Side-chain swaps in a nanobody against DsbH

Target, the disulfide bond reductase DsbH: MKKIVLIALFLIGAANLQAQELKWYTDVREAITVSNKEQKPMLMFFTGSDWCGWCIRLQNEVLKTAEFKKWATDNVVLVELDYPRSVPQTPELKSQNNELQQAFGIQGFPTIFFTSAETKDGRVNFKGLGKTGYVAGGPSAWLTVAEGIVHPKKM

Starting nanobody, numbered sequentially rather than by an antibody scheme: ELQLVESGGGLVQAGGSLTVSCAASGFDSDDVAMHWSRQAPGKERELVATIYILGDTKYADTVKGRFTISRDNAKNTLYLQMNSLKPEDTAMYYCARTEYDFGGKKYWGQGTQVTVSG

Predicted structure:
Amino acid sequence: MKKIVLIALFLIGAANLQAQELKWYTDVREAITVSNKEQKPMLMFFTGSDWCGWCIRLQNEVLKTAEFKKWATDNVVLVELDYPRSVPQTPELKSQNNELQQAFGIQGFPTIFFTSAETKDGRVNFKGLGKTGYVAGGPSAWLTVAEGIVHPKKM
Amino acid sequence: ELQLVESGGGLVQAGGSLTVSCAASGFDSDDVAMHWSRQAPGKERELVATIYILGDTKYADTVKGRFTISRDNAKNTLYLQMNSLKPEDTAMYYCARTEYDFGGKKYWGQGTQVTVSG
Repeated sequence: MKKIVLIALFLIGAANLQAQELKWYTDVREAITVSNKEQKPMLMFFTGSDWCGWCIRLQNEVLKTAEFKKWATDNVVLVELDYPRSVPQTPELKSQNNELQQAFGIQGFPTIFFTSAETKDGRVNFKGLGKTGYVAGGPSAWLTVAEGIVHPKKM
Repeated sequence: ELQLVESGGGLVQAGGSLTVSCAASGFDSDDVAMHWSRQAPGKERELVATIYILGDTKYADTVKGRFTISRDNAKNTLYLQMNSLKPEDTAMYYCARTEYDFGGKKYWGQGTQVTVSG
């Protein structure tokens, strides 16, 4: 093959790798179905999208980075649980998020819970793997904590 | 079938201690948040203590430092250890799971009576 054709194939391949966006679920029952099908725990992000400064920092410093996107694609099903002050939510979404806040004992934002779950006879049971929040040091520092929760070392 | 059965209530002197129990069946007690509530005659039901899925606890201010919520996963049982009991702790005590199911049934135990004399 000519050298020019090899360079073009590299550039095409790199462009295709950049096309993927993460799916953030807002319906937890849908997320549970996907989590069980893919055999991945859920990352449940309890956030205040329009008022929480530390939540916005976590998003910008970690959750919107390429490093997080790659890790999350392989390791978790993403669930956003938002508590906005200026944007209306449907009654169903607001009720879901309020019930989850109470069920998990969420007292501050951001909180990220790592869980697996099952639905049985219309009931949802969650198994907690661990939780974290804002962690300074960018995606590498944050992902070190998350990796320890999702894939704990055997001892 | 899902069931919650409270037991261990009774008469106790002020300053005394009592442990009430809640046997769960039809679900694993460590896969949900669980709580104790109480209702005295003529009063509204009051949340007393909660234990969450990662083991964190929360207490009503009226019982902090005196009551301890716990669970034994091997027995699938929730406990409330009540120390330094006061006459105002007299109530029917109920356990429940914190339900997360939209439009699902609420599951409550039948309650166990605690009476504090003196």

Every structure here, and every verdict on whether a swap helps, hurts or preserves binding, is computed rather than measured.

Under F102L, binding to the target is predicted to be roughly preserved. Phe102, in the binder's CDR3 loop, rests against the target's helical Gln96 and Glu99, whereas leucine lies against target Arg29 and Val124. One set of contacts seems to substitute for the other, and the starting design remains the running best.

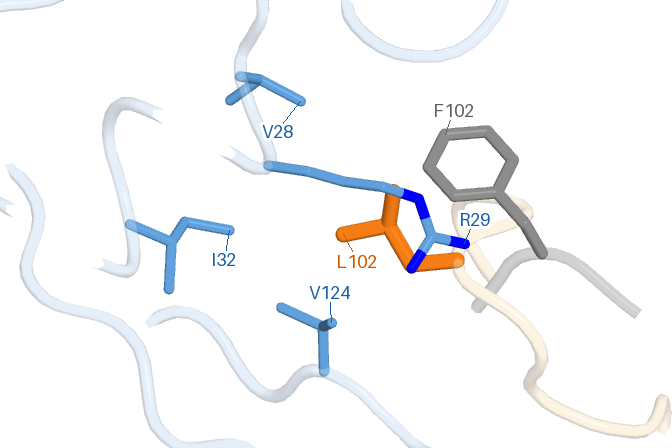
F102L, with the old binder overlaid on the new pose, shows the old side chain in gray, the new in orange, and target Val28, Arg29, Ile32 and Val124 in blue. Throughout, dashed lines are the polar contacts of just the one model drawn; some don't hold up in repeat predictions, and the text doesn't count them.

Introducing L54H is expected to lower binding sharply. Leu54, in CDR2, lies across the target's strand residues Phe113, Gly128, Gly130 and Lys131. Glycines leave a strand's surface open to close nonpolar packing, which a rigid, polar imidazole probably suits poorly. The mutant cannot be placed reliably on the target, and leucine stays.

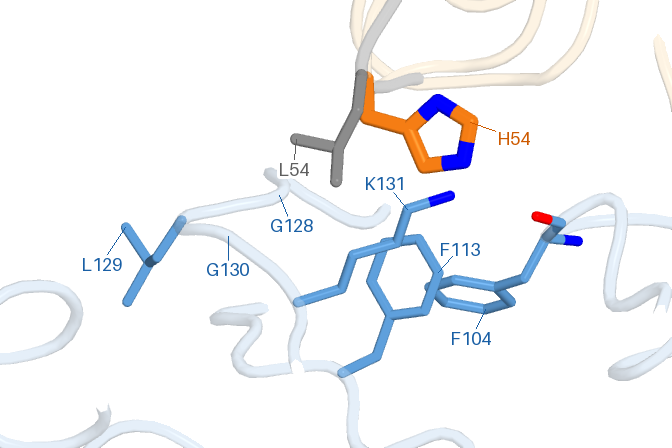
L54H is overlaid on the earlier pose, with target Phe113, Gly128, Gly130 and Lys131.

As for I53E, the binder ends up with far worse predicted binding. Ile53 of CDR2 sits against the target's Phe104 and Phe113, and with glutamate no dependable pose emerges. Burying a carboxylate against aromatic rings would strip it of water with little in return, a likely reason for the loss. The swap is dropped.

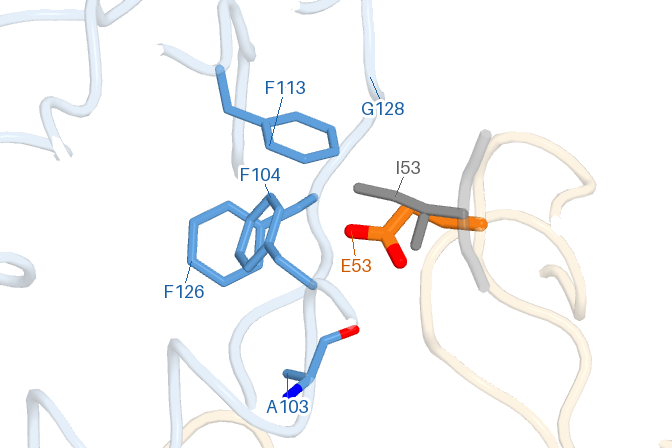
I53E is overlaid on the earlier pose, with target Phe104, Phe113 and Phe126.

The I53A mutant is computed to bind less tightly than the running best, and is also dropped. Its pose is uncertain too, but alanine is presumably too short to fill the space beside the target's phenylalanines. Together, the two swaps suggest that losing nonpolar bulk here is costly and adding negative charge is costlier.

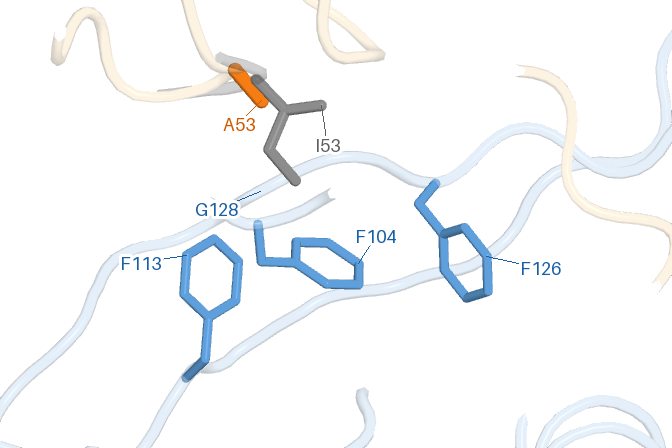
I53A is shown with target Phe104, Phe113, Phe126 and Gly128.

The swap modeled next is Y52S, and it appears to impair binding severely. Tyr52 of CDR2 covers target Ala103, Phe104 and Gly105, where a helix gives way to a loop. Serine yields no trustworthy pose. It keeps a hydroxyl but lacks the ring, so the broad aromatic surface is probably what matters. Tyrosine stays.

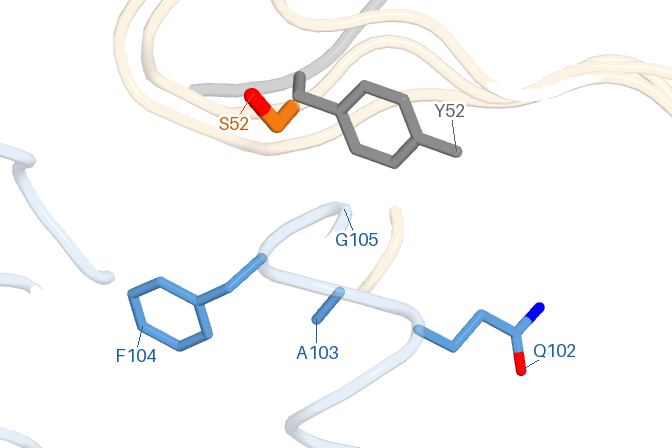
Y52S is shown with target Gln102, Ala103, Phe104 and Gly105.

Predicted binding under Y107D is about the same. Tyr107 of CDR3 only grazes target Arg123, while aspartate forms a salt bridge with it. Ion pairs often gain little because water already satisfies both charges, which may be the case here. The swap is not carried forward.

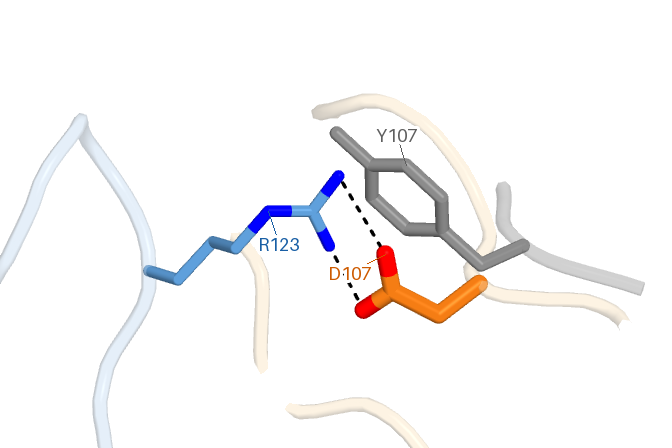
Y107D is shown with target Arg123.

Introducing Y107Q is expected to leave binding essentially intact. Glutamine gives up the tyrosine's light touch on target Arg123 and makes no lasting contact of its own. Since aromatic, acidic and neutral polar residues fare alike, this position seems to contribute little. The running best is unchanged.

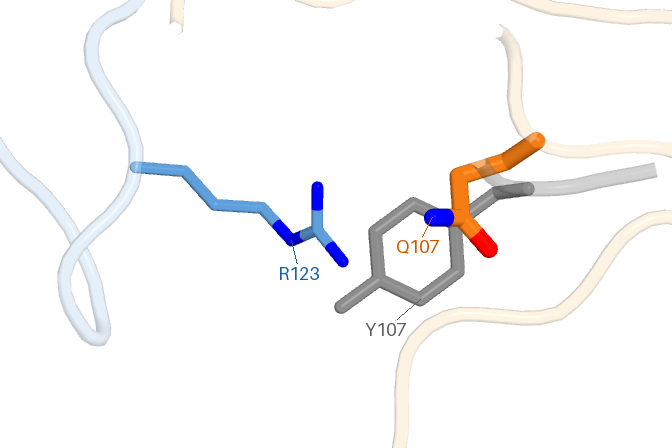
Y107Q is shown with target Arg123.

With D101N, the binder is predicted to bind about as well as before. Asp101 of CDR3 brushes target Glu99, Gly122 and Arg123. Asparagine brushes only the latter two, and binder Phe102 comes off target Gln96. Removing the charge alone apparently offers no net benefit in this setting, so the swap is not kept.

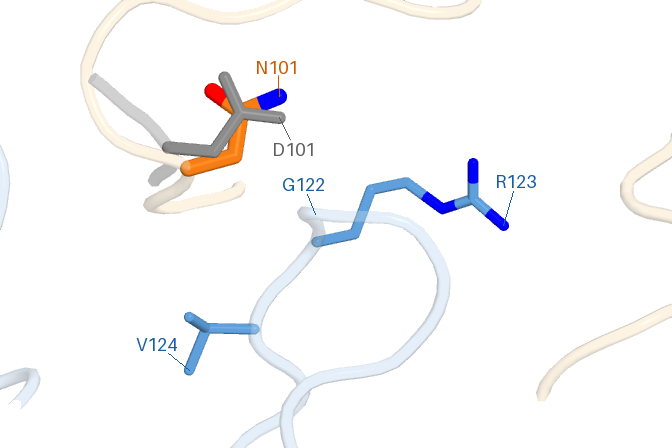
D101N is shown with target Gly122, Arg123 and Val124.

The modeled complex with the T98M mutant is about as tight as that of the running best. Thr98 of CDR3 packs against target Ala103, whereas the longer methionine only skims Gln102 and Ala103. Binder Tyr100 also loses its packing on target Val124. The contacts do not explain why these losses cost so little. Threonine stays.

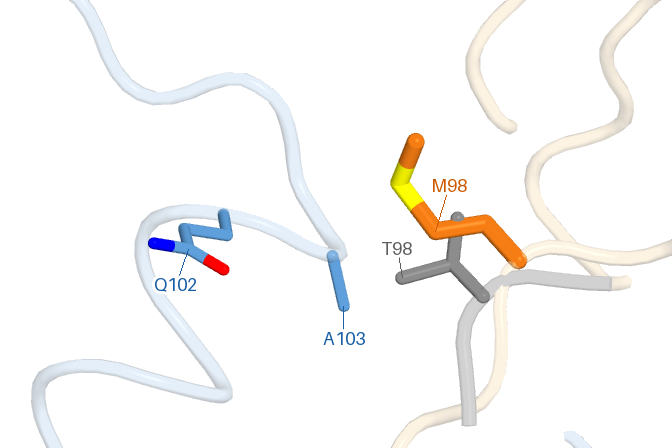
T98M is shown with target Gln102 and Ala103.

When L54E is modeled, it appears to impair binding greatly. Leucine's fit over target Phe113, Gly128, Gly130 and Lys131 gives way to an uncertain pose, even though the lysine is a possible partner for an acid. As with histidine, a polar group seems a poor replacement for nonpolar packing, and the swap is dropped.

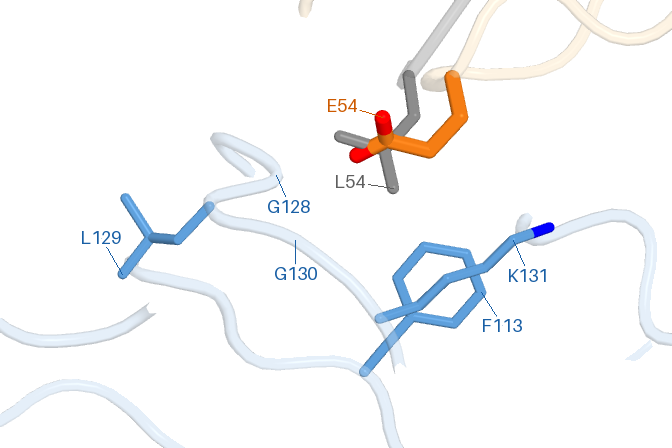
L54E is shown with target Phe113, Gly128, Gly130 and Lys131.

Under D31T, predicted binding is improved. Asp31 of CDR1 makes a backbone-to-backbone hydrogen bond with target Phe126, on a strand. Threonine keeps that bond and adds packing against target Asn125 and Phe126, although binder Phe102 loses its contact with target Gln96. A small, uncharged side chain probably settles against the strand more easily than a carboxylate. This mutant becomes the running best.

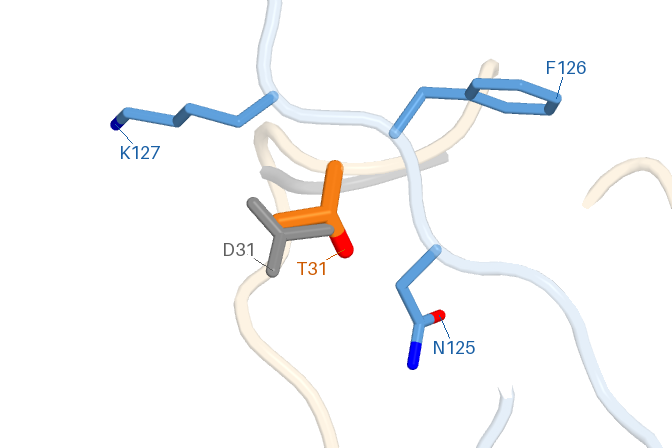
D31T is shown with target Asn125, Phe126 and Lys127.

Introducing Y52Q is expected to lower binding steeply. In the running best, binder Tyr52 lies on target Phe104 and Gly105, and the glutamine mutant has no reliable placement. Glutamine reaches farther than serine but also fares badly, which again points to the flat ring. Tyrosine is retained.

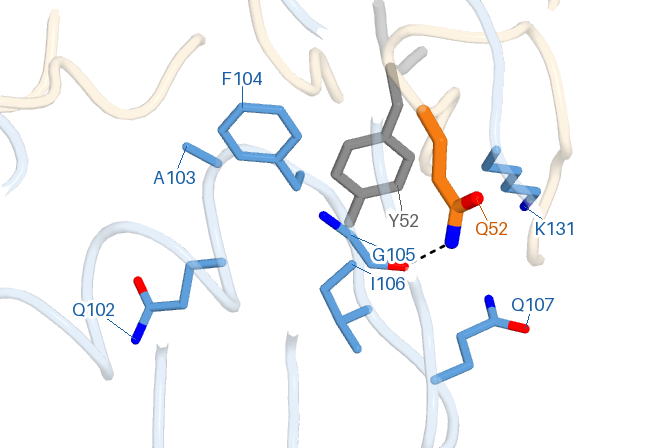
Y52Q is shown with target Ala103, Phe104, Gly105 and their neighbors.

As for F102S, the binder ends up binding better in the prediction. Binder Phe102 now only grazes target Glu99, Gly122 and Arg123. With serine, the position makes a backbone hydrogen bond to target Glu99, while binder Tyr100 comes away from target Val28. Leucine brought no gain earlier, so a small polar residue may be what lets the loop approach the helix. F102S joins D31T in the running best.

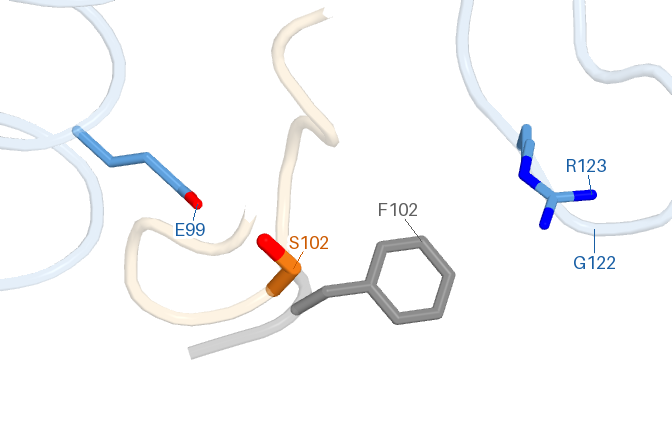
F102S is shown with target Glu99, Gly122 and Arg123.

The D101L mutant is computed to bind more tightly than the running best. At this stage binder Asp101 has a salt bridge with target Arg29 and a backbone hydrogen bond to target Glu99, but sits close to that glutamate's like charge. Leucine gives up the salt bridge, packs against target Val28, Arg29 and Leu100, and makes backbone hydrogen bonds to both Arg29 and Glu99.

Other contacts shift too. Binder Tyr100 trades target Leu100 for Ala103 and Phe104, and binder Thr31 gains a hydrogen bond to target Asn125 while losing its packing on Phe126. Asparagine also removed the charge without helping, albeit in an earlier background, so nonpolar packing likely matters beyond any relief of repulsion. The swap is carried forward.

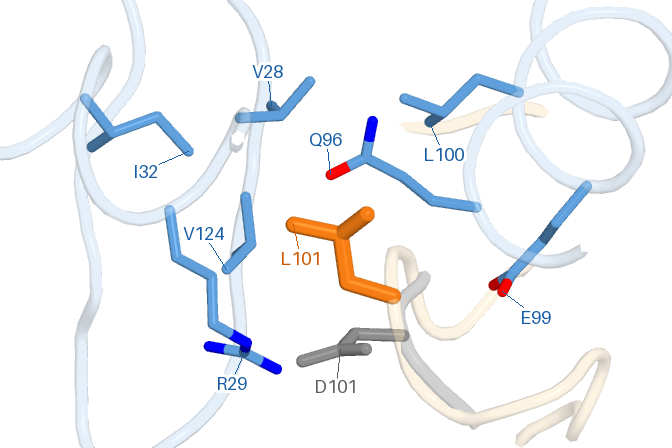
D101L is shown with target Val28, Arg29, Glu99 and Leu100.

Modeling Y52G suggests that it impairs binding. The binder's tyrosine covers target Ala103, Phe104 and Gly105, whereas glycine holds no stable contact. This fits the inferred need for the ring, though the contacts do not show why glycine costs less than serine or glutamine. The swap is dropped.

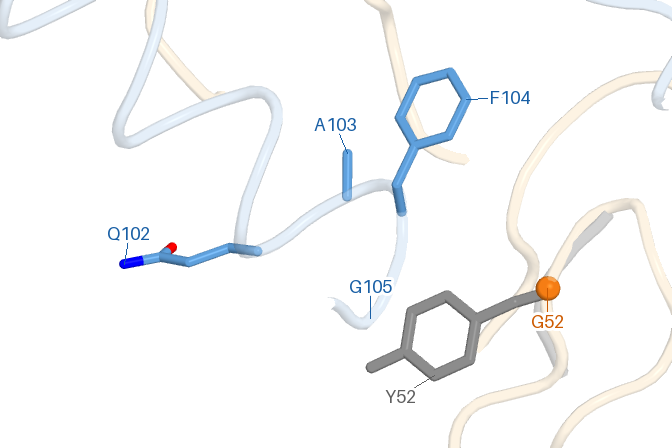
Y52G is shown with target Gln102, Ala103, Phe104 and Gly105.

Under T31S, predicted binding is more or less preserved. Serine keeps the packing on target Asn125 and the backbone bond with Phe126, but loses threonine's hydrogen bond to Asn125. Neither that hydrogen bond nor the methyl group therefore seems essential. The running best keeps threonine.

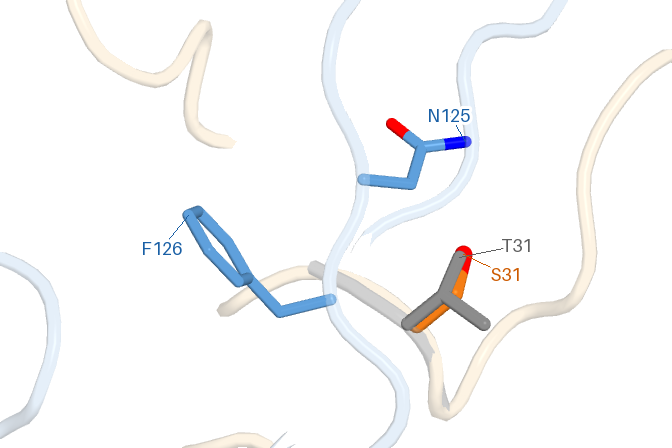
T31S is shown with target Asn125 and Phe126.

The best design overall carries D31T, D101L and F102S. It is predicted to bind far better than the start, and its interface is modeled with confidence.

Its sequence is: ELQLVESGGGLVQAGGSLTVSCAASGFDSDTVAMHWSRQAPGKERELVATIYILGDTKYADTVKGRFTISRDNAKNTLYLQMNSLKPEDTAMYYCARTEYLSGGKKYWGQGTQVTVSG

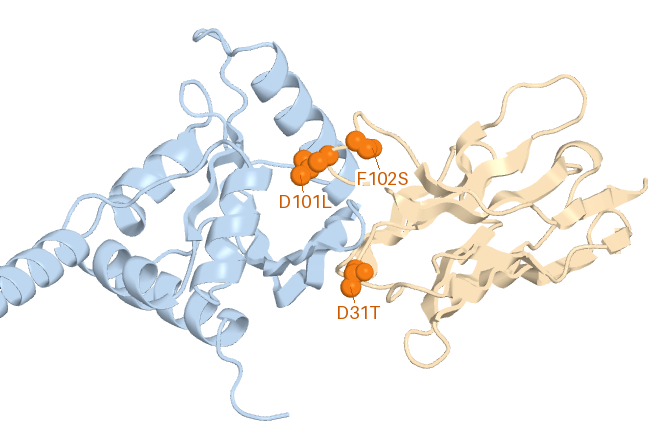
The whole final complex shows the target in pale blue and the binder in pale orange, with the side chains changed by D31T, D101L and F102S as orange spheres.

Against DsbH, the predictions favor a nonpolar core in CDR2: an aromatic ring at binder position 52 over target Ala103 to Gly105, and sizeable aliphatic side chains at 53 and 54 against target Phe104, Phe113 and the strand bearing Gly128 and Gly130. In CDR1 they favor a small, uncharged threonine or serine at 31, where the backbone pairs with target Phe126. In CDR3 they favor leucine at 101, against target Val28, Arg29 and Leu100, followed by a small serine at 102 beside target Glu99.

The final model also has binder Tyr100 on target Ala103, Phe104, Val124 and Phe126, and salt bridges from binder Asp30, Asp56 and Glu99 to target Lys127, Lys131 and Arg123, respectively, though no swap tests these. Binder positions 98 and 107 tolerate the swaps tried without gaining from them. The predictions argue against removing the ring at 52, shortening or charging 53, putting polar groups at 54, and leaving aspartate at 31 or 101.